Side-chain replacements in an antibody Fv against an ABM domain-containing protein

The target is an ABM domain-containing protein: MHAVVRSYSGQGAKELFDLLEQRKSEVETIIRSVPGFVSYTLLRSADGGVTVTVCHDKSGTDESMRVAREWIQQNASDIGSSPPAVSEGSVVLQLS

The starting Fv, with heavy (H:) and light (L:) chains each numbered sequentially, is: VH: QITLKESGPTLVKPTQTLTLTCTFSGFSSGKKHILASWIRQPPGKALEWLASIYRADEKYYNPSLKSRLTVTKDTSKNQVVLTMTNMDPVDTATYYCAREIMWLLDYWGQGTLVTVSS VL: DIQMTQSPSSLSTSVGDRVTITCRASQDVSRSLAWYQQKPGKAPKLLIYDTLFLESGVASRFSGSGSGTDFTFTISSLQPEDVATYFCQQHRKTPFTFGQGTKLEIK

Predicted complex (target, then binder):
């Protein structure tokens, strides 16, 4: 399994996560459509938010980033958010 | 689709203030604000980001030019205005406005050449 | 500021050839690297963002790769309409900075 963490802070991050929370049913539909989807967590932080996406492999987590950016271009083009900080890697341990 | 067009003088004398206007059109329903950037390109040289203006009138400037730049907007006219003070012949360039999304420039105006000479 | 350096400055090659352009950043930009195409007398057009993702409507012969400080732009088979200047841009940190460009011509 492979995971990607996208961290949004600063410019426009609060507004972006307000919109994501408001439209979370769309977010669910899009993320579940990613090949090899395993799990997704959308969380709020003090000045923005974080997403954690787990897929069977890196091609899935790359696609998750592509579809997320496409959604932002189509739906949040008037929110001036900075790009996220991205961390990614192989999953060594996942507990639930 | 969204279009952008630059307007303003094509010739400016040294020390004068340049004022350029970017006019937006072709908005889709429900998206009435454009996040805009100004970029310039001296003949034969690299593109240089100048300034950006966002929804809540937040403004960001290239630090190397910050003291000379002002960006403002008039949402009722769908316009963004760049002012650049104390023009010099080295400021001769094509000036572009562009739509910005997450620090990428996906729609550009056609540009306007501004020549600074005596 | 993050300086972007492209190589080569110009390139002349034949239709059907594979074209490779490199871009080096003075600091780590992770995957936040874009490529633009600029035809003579026209504004730049965004082709690739986040190193490898094609903008909507961009032909599949264009591709990007790299990470950190070293990035590559590739045209798998050069077409006549690909004659242009190509620029990289880091979109990691303000001020946004661009490479000086690579002028691509056909022999």
């Amino acid at each position: 399994m492979h995971a990607v963490v996208r961290s949004y802070s600063g410019q426009g991050a609060k507004e972006l996560f307000d919109l994501l929370e408001q439209r979370k049913s769309e977010v669910e539909t899009i993320i579940r459509s990613v090949p090899g989807f395993v799990s997704y967590t959308l969380l709020r932080s003090a000045d923005g938010g974080v997403t954690v996406t787990v897929c069977h492999d890196k091609s899935g987590t790359d696609e998750s980033m592509r579809v997320a950016r496409e959604w932002i271009q189509q739906n949040a083009s008037d929110i001036g958010s900075s790009p996220p900080a991205v961390s990614e890697g192989s999953v060594v341990l996942q507990l639930s | 689709q969204i279009t952008l067009k630059e307007s303003g003088p094509t010739l400016v004398k040294p020390t004068q203030t340049l004022t350029l206007t970017c006019t937006f059109s072709g908005f889709s329903s429900g998206k009435k604000h454009i996040l805009a950037s100004w970029i310039r390109q001296p003949p034969g040289k690299a593109l240089e980001w100048l300034a950006s203006i966002y929804r809540a009138d937040e403004k960001y400037y290239n630090p190397s030019l910050k003291s000379r730049l002002t960006v403002t907007k008039d949402t009722s006219k769908n316009q963004v205005v760049l002012t650049m003070t104390n023009m010099d012949p080295v400021d001769t360039a094509t000036y572009y406005c562009a739509r910005e999304i997450m620090w990428l420039l996906d729609y550009w105006g056609q540009g306007t050449l501004v020549t600074v000479s005596s | 500021d993050i300086q972007m350096t492209q190589s080569p400055s110009s390139l002349s090659t034949s239709v059907g050839d594979r074209v490779t352009i490199t871009c080096r950043a003075s600091q780590d930009v992770s995957r936040s690297l874009a490529w633009y195409q600029q035809k003579p007398g026209k504004a730049p057009k965004l082709l690739i963002y986040d190193t490898l993702f094609l903008e909507s409507g961009v032909a599949s012969r264009f591709s990007g790769s790299g990470s950190g400080t070293d990035f590559t732009f590739t045209i798998s088979s050069l077409q006549p309409e690909d004659v242009a200047t190509y620029f990289c841009q880091q979109h990691r940190k303000t001020p946004f900075t661009f490479g000086q460009g690579t002028k691509l011509e056909i022999k």

All structures and outcomes described here are computed predictions that have not been verified by measurement.

The first variant changes H:Trp103 to Ile and L:Tyr49 to Glu. The CDR-H3 tryptophan rests on target residues Ser82 and Pro83, and the framework tyrosine on Arg69 (target residues carry no prefix). The binder is predicted to underperform the starting design, which remains the baseline. H:Ile103 reaches only Pro83, while L:Glu49 forms a salt bridge with Arg69. Lost aromatic surface at either site may outweigh the new charge pair.

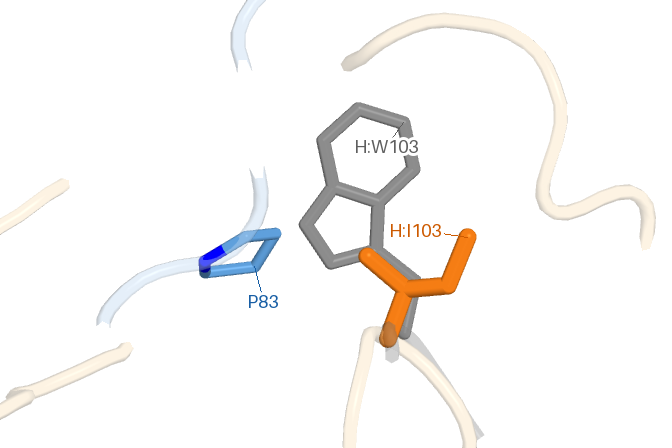
H:Trp103 to Ile near Pro83, with the old binder overlaid on the new pose, the old side chain gray, the new one orange and the target residue blue. Each close-up shows one of several predicted models, with close polar atoms joined by dashes; the description keeps to bonds found in a majority of the models.

The next variant changes H:Leu35 to Arg in CDR-H1, where leucine lies against Asp78 and Gly80. Predicted affinity goes down sharply. Arginine touches Asp78 without forming a salt bridge and loses Gly80, and CDR-H3 loses packing against Ser77 and Arg69. A long, charged side chain probably fits poorly here.

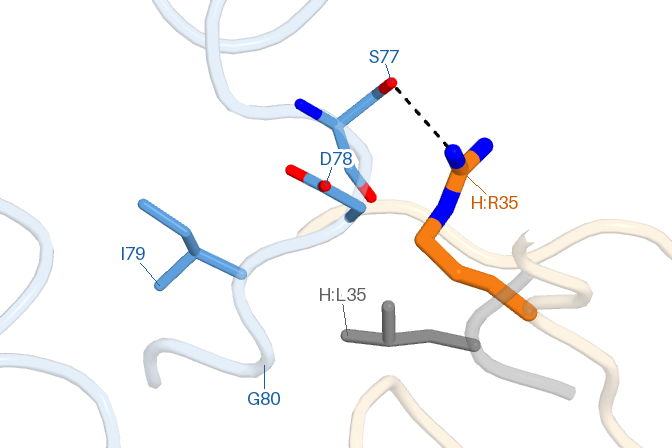
H:Leu35 to Arg beside target residues Ser77 through Gly80.

L:Ser32 to Asn in CDR-L1 comes with L:Glu55 to Gln in CDR-L2. The serine has no stable target contact, and the glutamate grazes Gln73. This variant is expected to gain affinity and becomes the baseline. L:Asn32 meets Pro83, L:Gln55 still grazes Gln73, and H:Tyr54 gains a hydrogen bond to Gln11. Asparagine's longer reach may help, but so may removing the glutamate's charge.

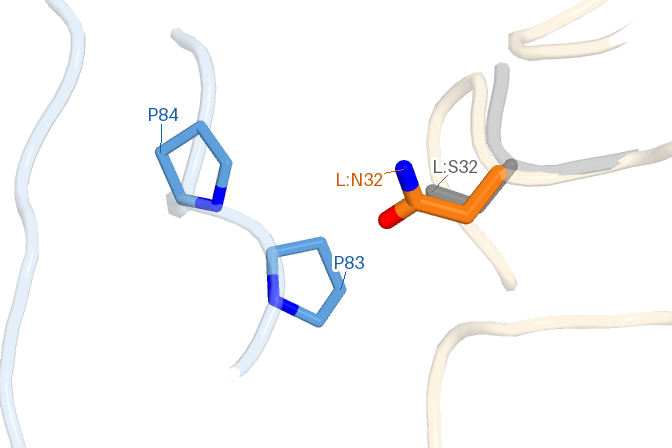
L:Ser32 to Asn with target Pro83 and Pro84.

Next come H:Leu35 to Ser and L:Phe53 to Val. The leucine now contacts Asp78, Ile79 and Gly80, while the CDR-L2 phenylalanine covers the helical residues Asp62, Met65 and Arg66. As modelled, the binder falls far short of the baseline. It cannot be placed reliably on the target, so no contacts explain the loss, though both replacements remove nonpolar surface.

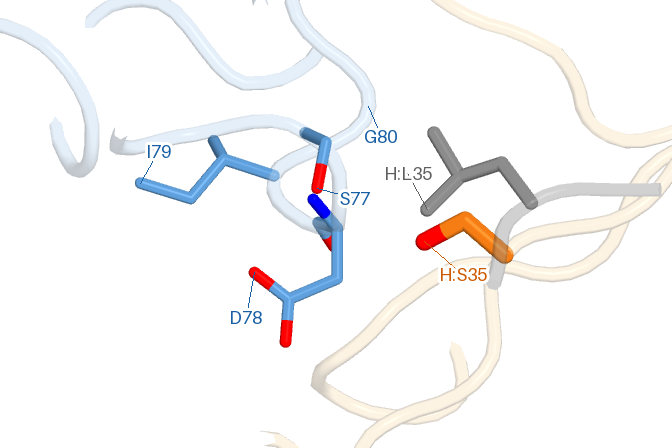
H:Leu35 to Ser with target residues Ser77 through Gly80.

L:Arg31 to Phe replaces a CDR-L1 residue that forms salt bridges with Asp62 and Glu88, touches Met65 and Val86, and lies near the like-charged Lys58. Under this replacement, predicted affinity goes down. The ring lies against Val86 and Glu88 but cannot pair with acids, which probably costs more than is gained by easing repulsion from Lys58.

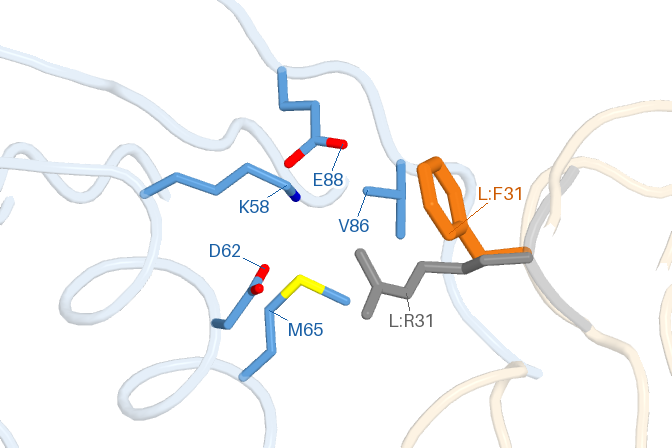
L:Arg31 to Phe among target Lys58, Asp62, Met65, Val86 and Glu88.

Another variant changes H:Leu35 to Asn, beside Asp78 through Gly80, and L:Phe53 to Tyr, over Asp62, Met65 and Arg66. It is expected to lose much affinity. Tyrosine keeps the phenylalanine's partners, while asparagine retains Asp78, hydrogen-bonds to the Ile79 backbone and loses Gly80. A polar bond may be a poor substitute for leucine's packing, although the tyrosine could also contribute.

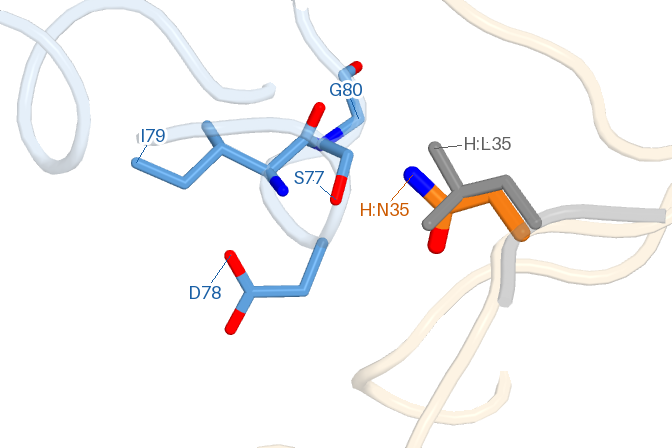
H:Leu35 to Asn alongside target residues Ser77 through Gly80.

H:Met102 to Arg is paired with L:Tyr49 to Leu. The CDR-H3 methionine nestles against Tyr8, Arg69 and Ile72, with a backbone hydrogen bond to Arg69, which the tyrosine also touches. The binder is predicted to underperform the baseline by a wide margin. Its position is too uncertain to assign contacts, but a positive charge on a partly nonpolar patch beside Arg69 is plausibly costly.

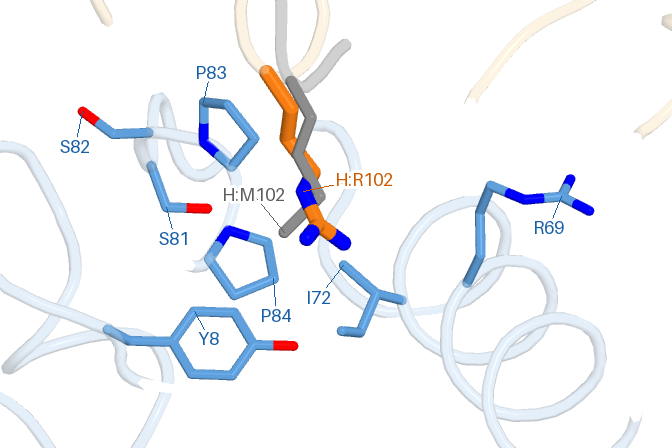
H:Met102 to Arg with target Tyr8, Arg69, Ile72 and Pro83.

H:Ile101 to Glu alters the neighboring residue, which contacts Gln73 and Ser77 and hydrogen-bonds to Arg69 through its backbone. Computed affinity drops steeply. Glutamate keeps the backbone bond and Gln73 but loses Ser77, and H:Met102 leaves Tyr8. The likely penalty is partial burial of a carboxylate without a salt bridge.

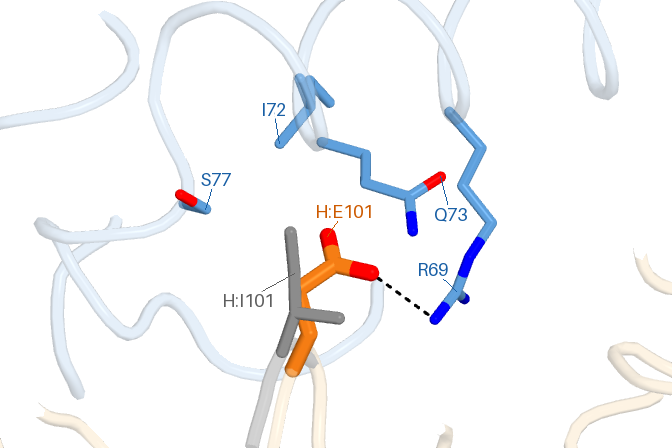
H:Ile101 to Glu near target Arg69, Ile72, Gln73 and Ser77.

L:Tyr49 to Lys removes the ring resting on Arg69. This variant is expected to lose affinity. Lysine still touches Arg69 and adds a salt bridge with Glu70 and a hydrogen bond to Gln73, but the heavy chain loses contacts with Tyr8, Gln11 and Arg69. The local gains seem to come at the expense of the wider fit.

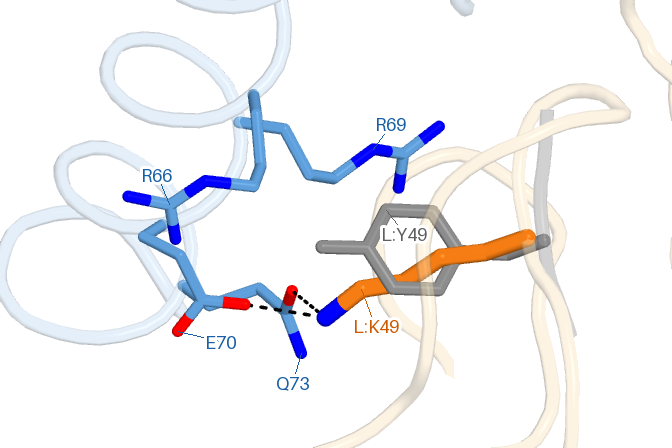
L:Tyr49 to Lys with target Arg66, Arg69, Glu70 and Gln73.

In CDR-L1, L:Ser30 to Asp accompanies L:Asn32 to Ile. The serine brushes Val86, and the asparagine sits against Pro83. The modelled binder performs far below the baseline. Aspartate only skims Pro84, and isoleucine keeps Pro83. Heavy-chain contacts shift, with hydrogen bonds to Gln11 and Arg69 lost, suggesting that the pair changes how the Fv sits.

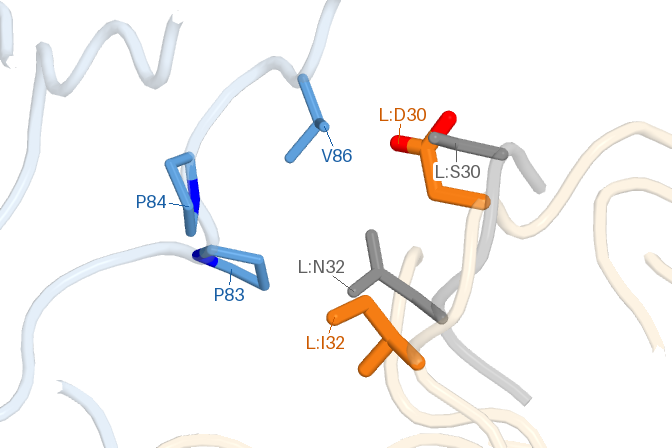
L:Asn32 to Ile and L:Ser30 to Asp near target Pro83, Pro84 and Val86.

H:Ile101 to Glu is then combined with L:Arg31 to Tyr. The isoleucine contacts Arg69, Gln73 and Ser77, and the arginine pairs with Asp62 and Glu88. Predicted affinity goes down greatly. Glutamate keeps the isoleucine's partners, but tyrosine touches only Val86, and H:Arg55 loses its salt bridge with Asp78. Lost charge pairs may compound the cost of burying glutamate.

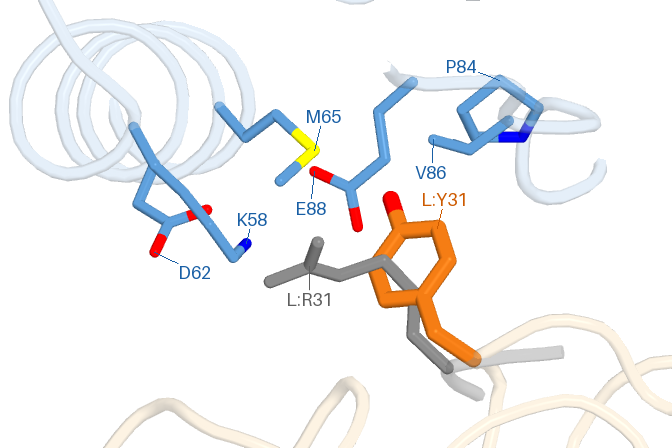
L:Arg31 to Tyr with target Asp62, Met65, Pro84, Val86 and Glu88.

H:Tyr54 to Asn also comes with L:Arg31 to Tyr. The CDR-H2 tyrosine hydrogen-bonds to Gln11 and covers Gly80, while the arginine bridges Asp62 and Glu88. The variant is expected to lose affinity. H:Asn54 only skims Asp78 through Gly80, and L:Tyr31 touches Val86 and hydrogen-bonds to Glu88. Shorter reach and lost charge probably both matter.

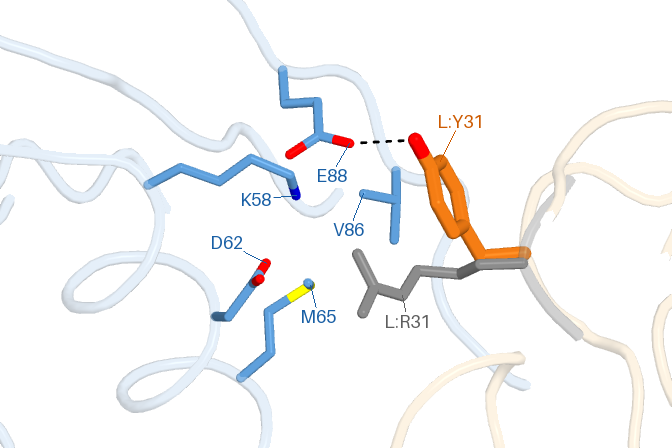
L:Arg31 to Tyr among target Lys58, Asp62, Met65, Val86 and Glu88.

In CDR-H3, H:Arg99 to Gln joins H:Leu104 to Val. The arginine grazes Ser77, and the leucine leans on Arg69. The binder is predicted to outperform the baseline, and both replacements carry forward. Glutamine lightly touches Gln73 and Ser77, and valine scarcely reaches Arg69. Elsewhere, H:Arg55 gains a backbone hydrogen bond with Asp78 and packing against Ile79, and H:His33 meets Asp78, although hydrogen bonds to Gln11 and the salt bridge to Asp62 disappear. Smaller side chains may let the heavy-chain loops settle around Asp78.

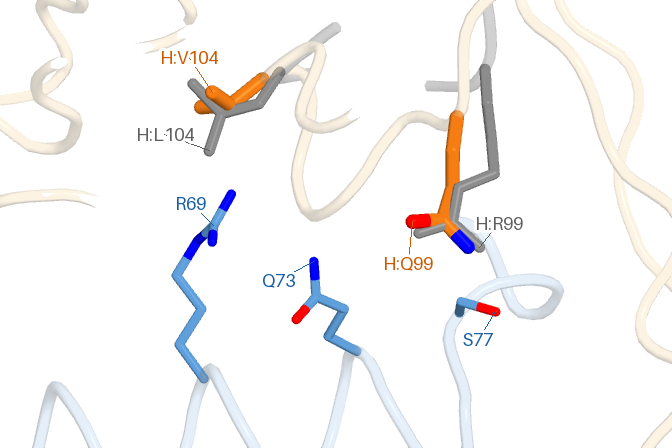
H:Arg99 to Gln and H:Leu104 to Val with target Arg69, Gln73 and Ser77.

H:His33 to Leu replaces a CDR-H1 residue that lies against Asp78 and hydrogen-bonds to it. Predicted affinity goes up, and this variant becomes the baseline. Leucine gives up that bond but contacts Asn75 as well as Asp78. H:Tyr107 gains a hydrogen bond to Gln73, while H:Ile101 loses its bond to Arg69. Nonpolar packing appears to suit this site better than histidine's polar contact.

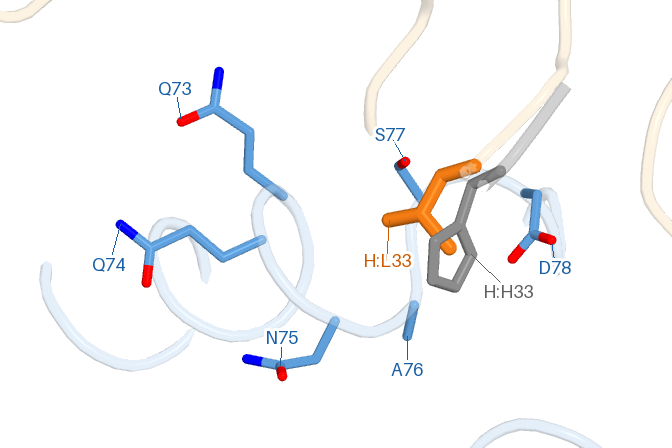
H:His33 to Leu beside target residues Gln73 through Asp78.

On this baseline, H:Ile101 to Glu is paired with L:Arg31 to Phe. The isoleucine touches Arg69, Gln73 and Ser77, while the arginine touches Val86 and pairs with Glu88. The variant is expected to suffer a large loss of affinity. Both new residues keep these neighbors, but the salt bridges to Glu88 and, from H:Arg55, to Asp78 vanish. Similar contacts probably conceal a poorer chemical match.

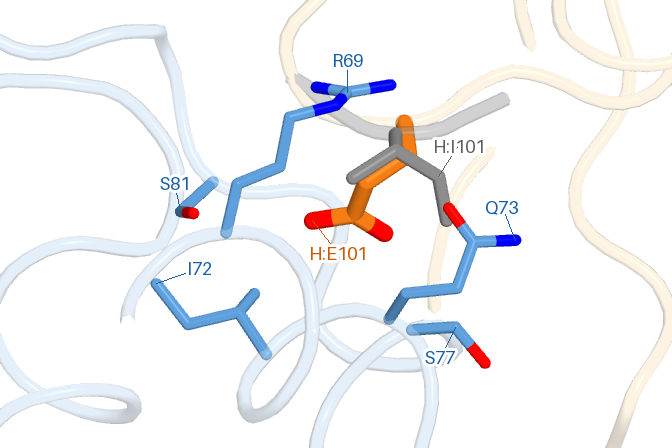
H:Ile101 to Glu with target Arg69, Ile72, Gln73, Ser77 and Ser81.

L:Arg31 to Phe is then made alone, at the same site beside Val86 and Glu88. The binder is predicted to underperform the baseline. Phenylalanine finds no lasting target contact, which again suggests that charge pairing holds this position in place.

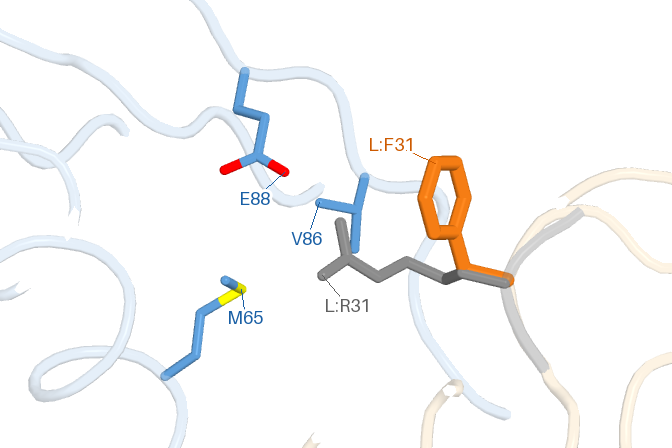
L:Arg31 to Phe near target Met65, Val86 and Glu88.

The best design overall carries L:Ser32 to Asn, L:Glu55 to Gln, H:Arg99 to Gln, H:Leu104 to Val and H:His33 to Leu. It is predicted to bind far better than the starting Fv, and its interface is modelled with confidence.

Its sequence is: VH: QITLKESGPTLVKPTQTLTLTCTFSGFSSGKKLILASWIRQPPGKALEWLASIYRADEKYYNPSLKSRLTVTKDTSKNQVVLTMTNMDPVDTATYYCAQEIMWVLDYWGQGTLVTVSS VL: DIQMTQSPSSLSTSVGDRVTITCRASQDVSRNLAWYQQKPGKAPKLLIYDTLFLQSGVASRFSGSGSGTDFTFTISSLQPEDVATYFCQQHRKTPFTFGQGTKLEIK

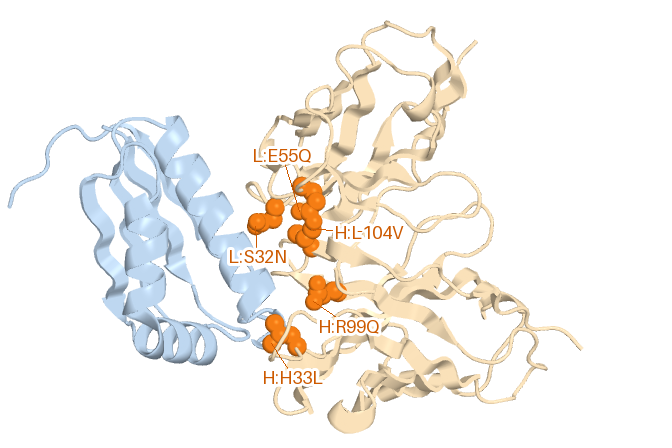
The whole final complex, with the target pale blue, the binder pale orange and side chains that differ from the start as orange spheres.

Against this target, the predictions favor a nonpolar center: H:Leu33 and H:Leu35 around Asp78, H:Ile101 and H:Met102 along the helical surface from Arg69 to Ser77, and H:Trp103 over Ser82 and Pro83. They favor positive charges facing the target's acids, with L:Arg31 at Glu88 and, judging from contacts alone, H:Arg55 at Glu15 and Asp78. They also favor keeping the ring of L:Tyr49 against Arg69. Support for aromatic residues at H:54, H:103 and L:53 comes only from paired replacements, as does support for the amides at L:32 and L:55 and the smaller residues at H:99 and H:104.

The predictions disfavor polar side chains at H:35, charge at H:101 or L:49 and probably at H:102, and aromatic rings in place of L:Arg31. They give little reason to add a hydrogen bond or salt bridge where it disturbs the surrounding packing.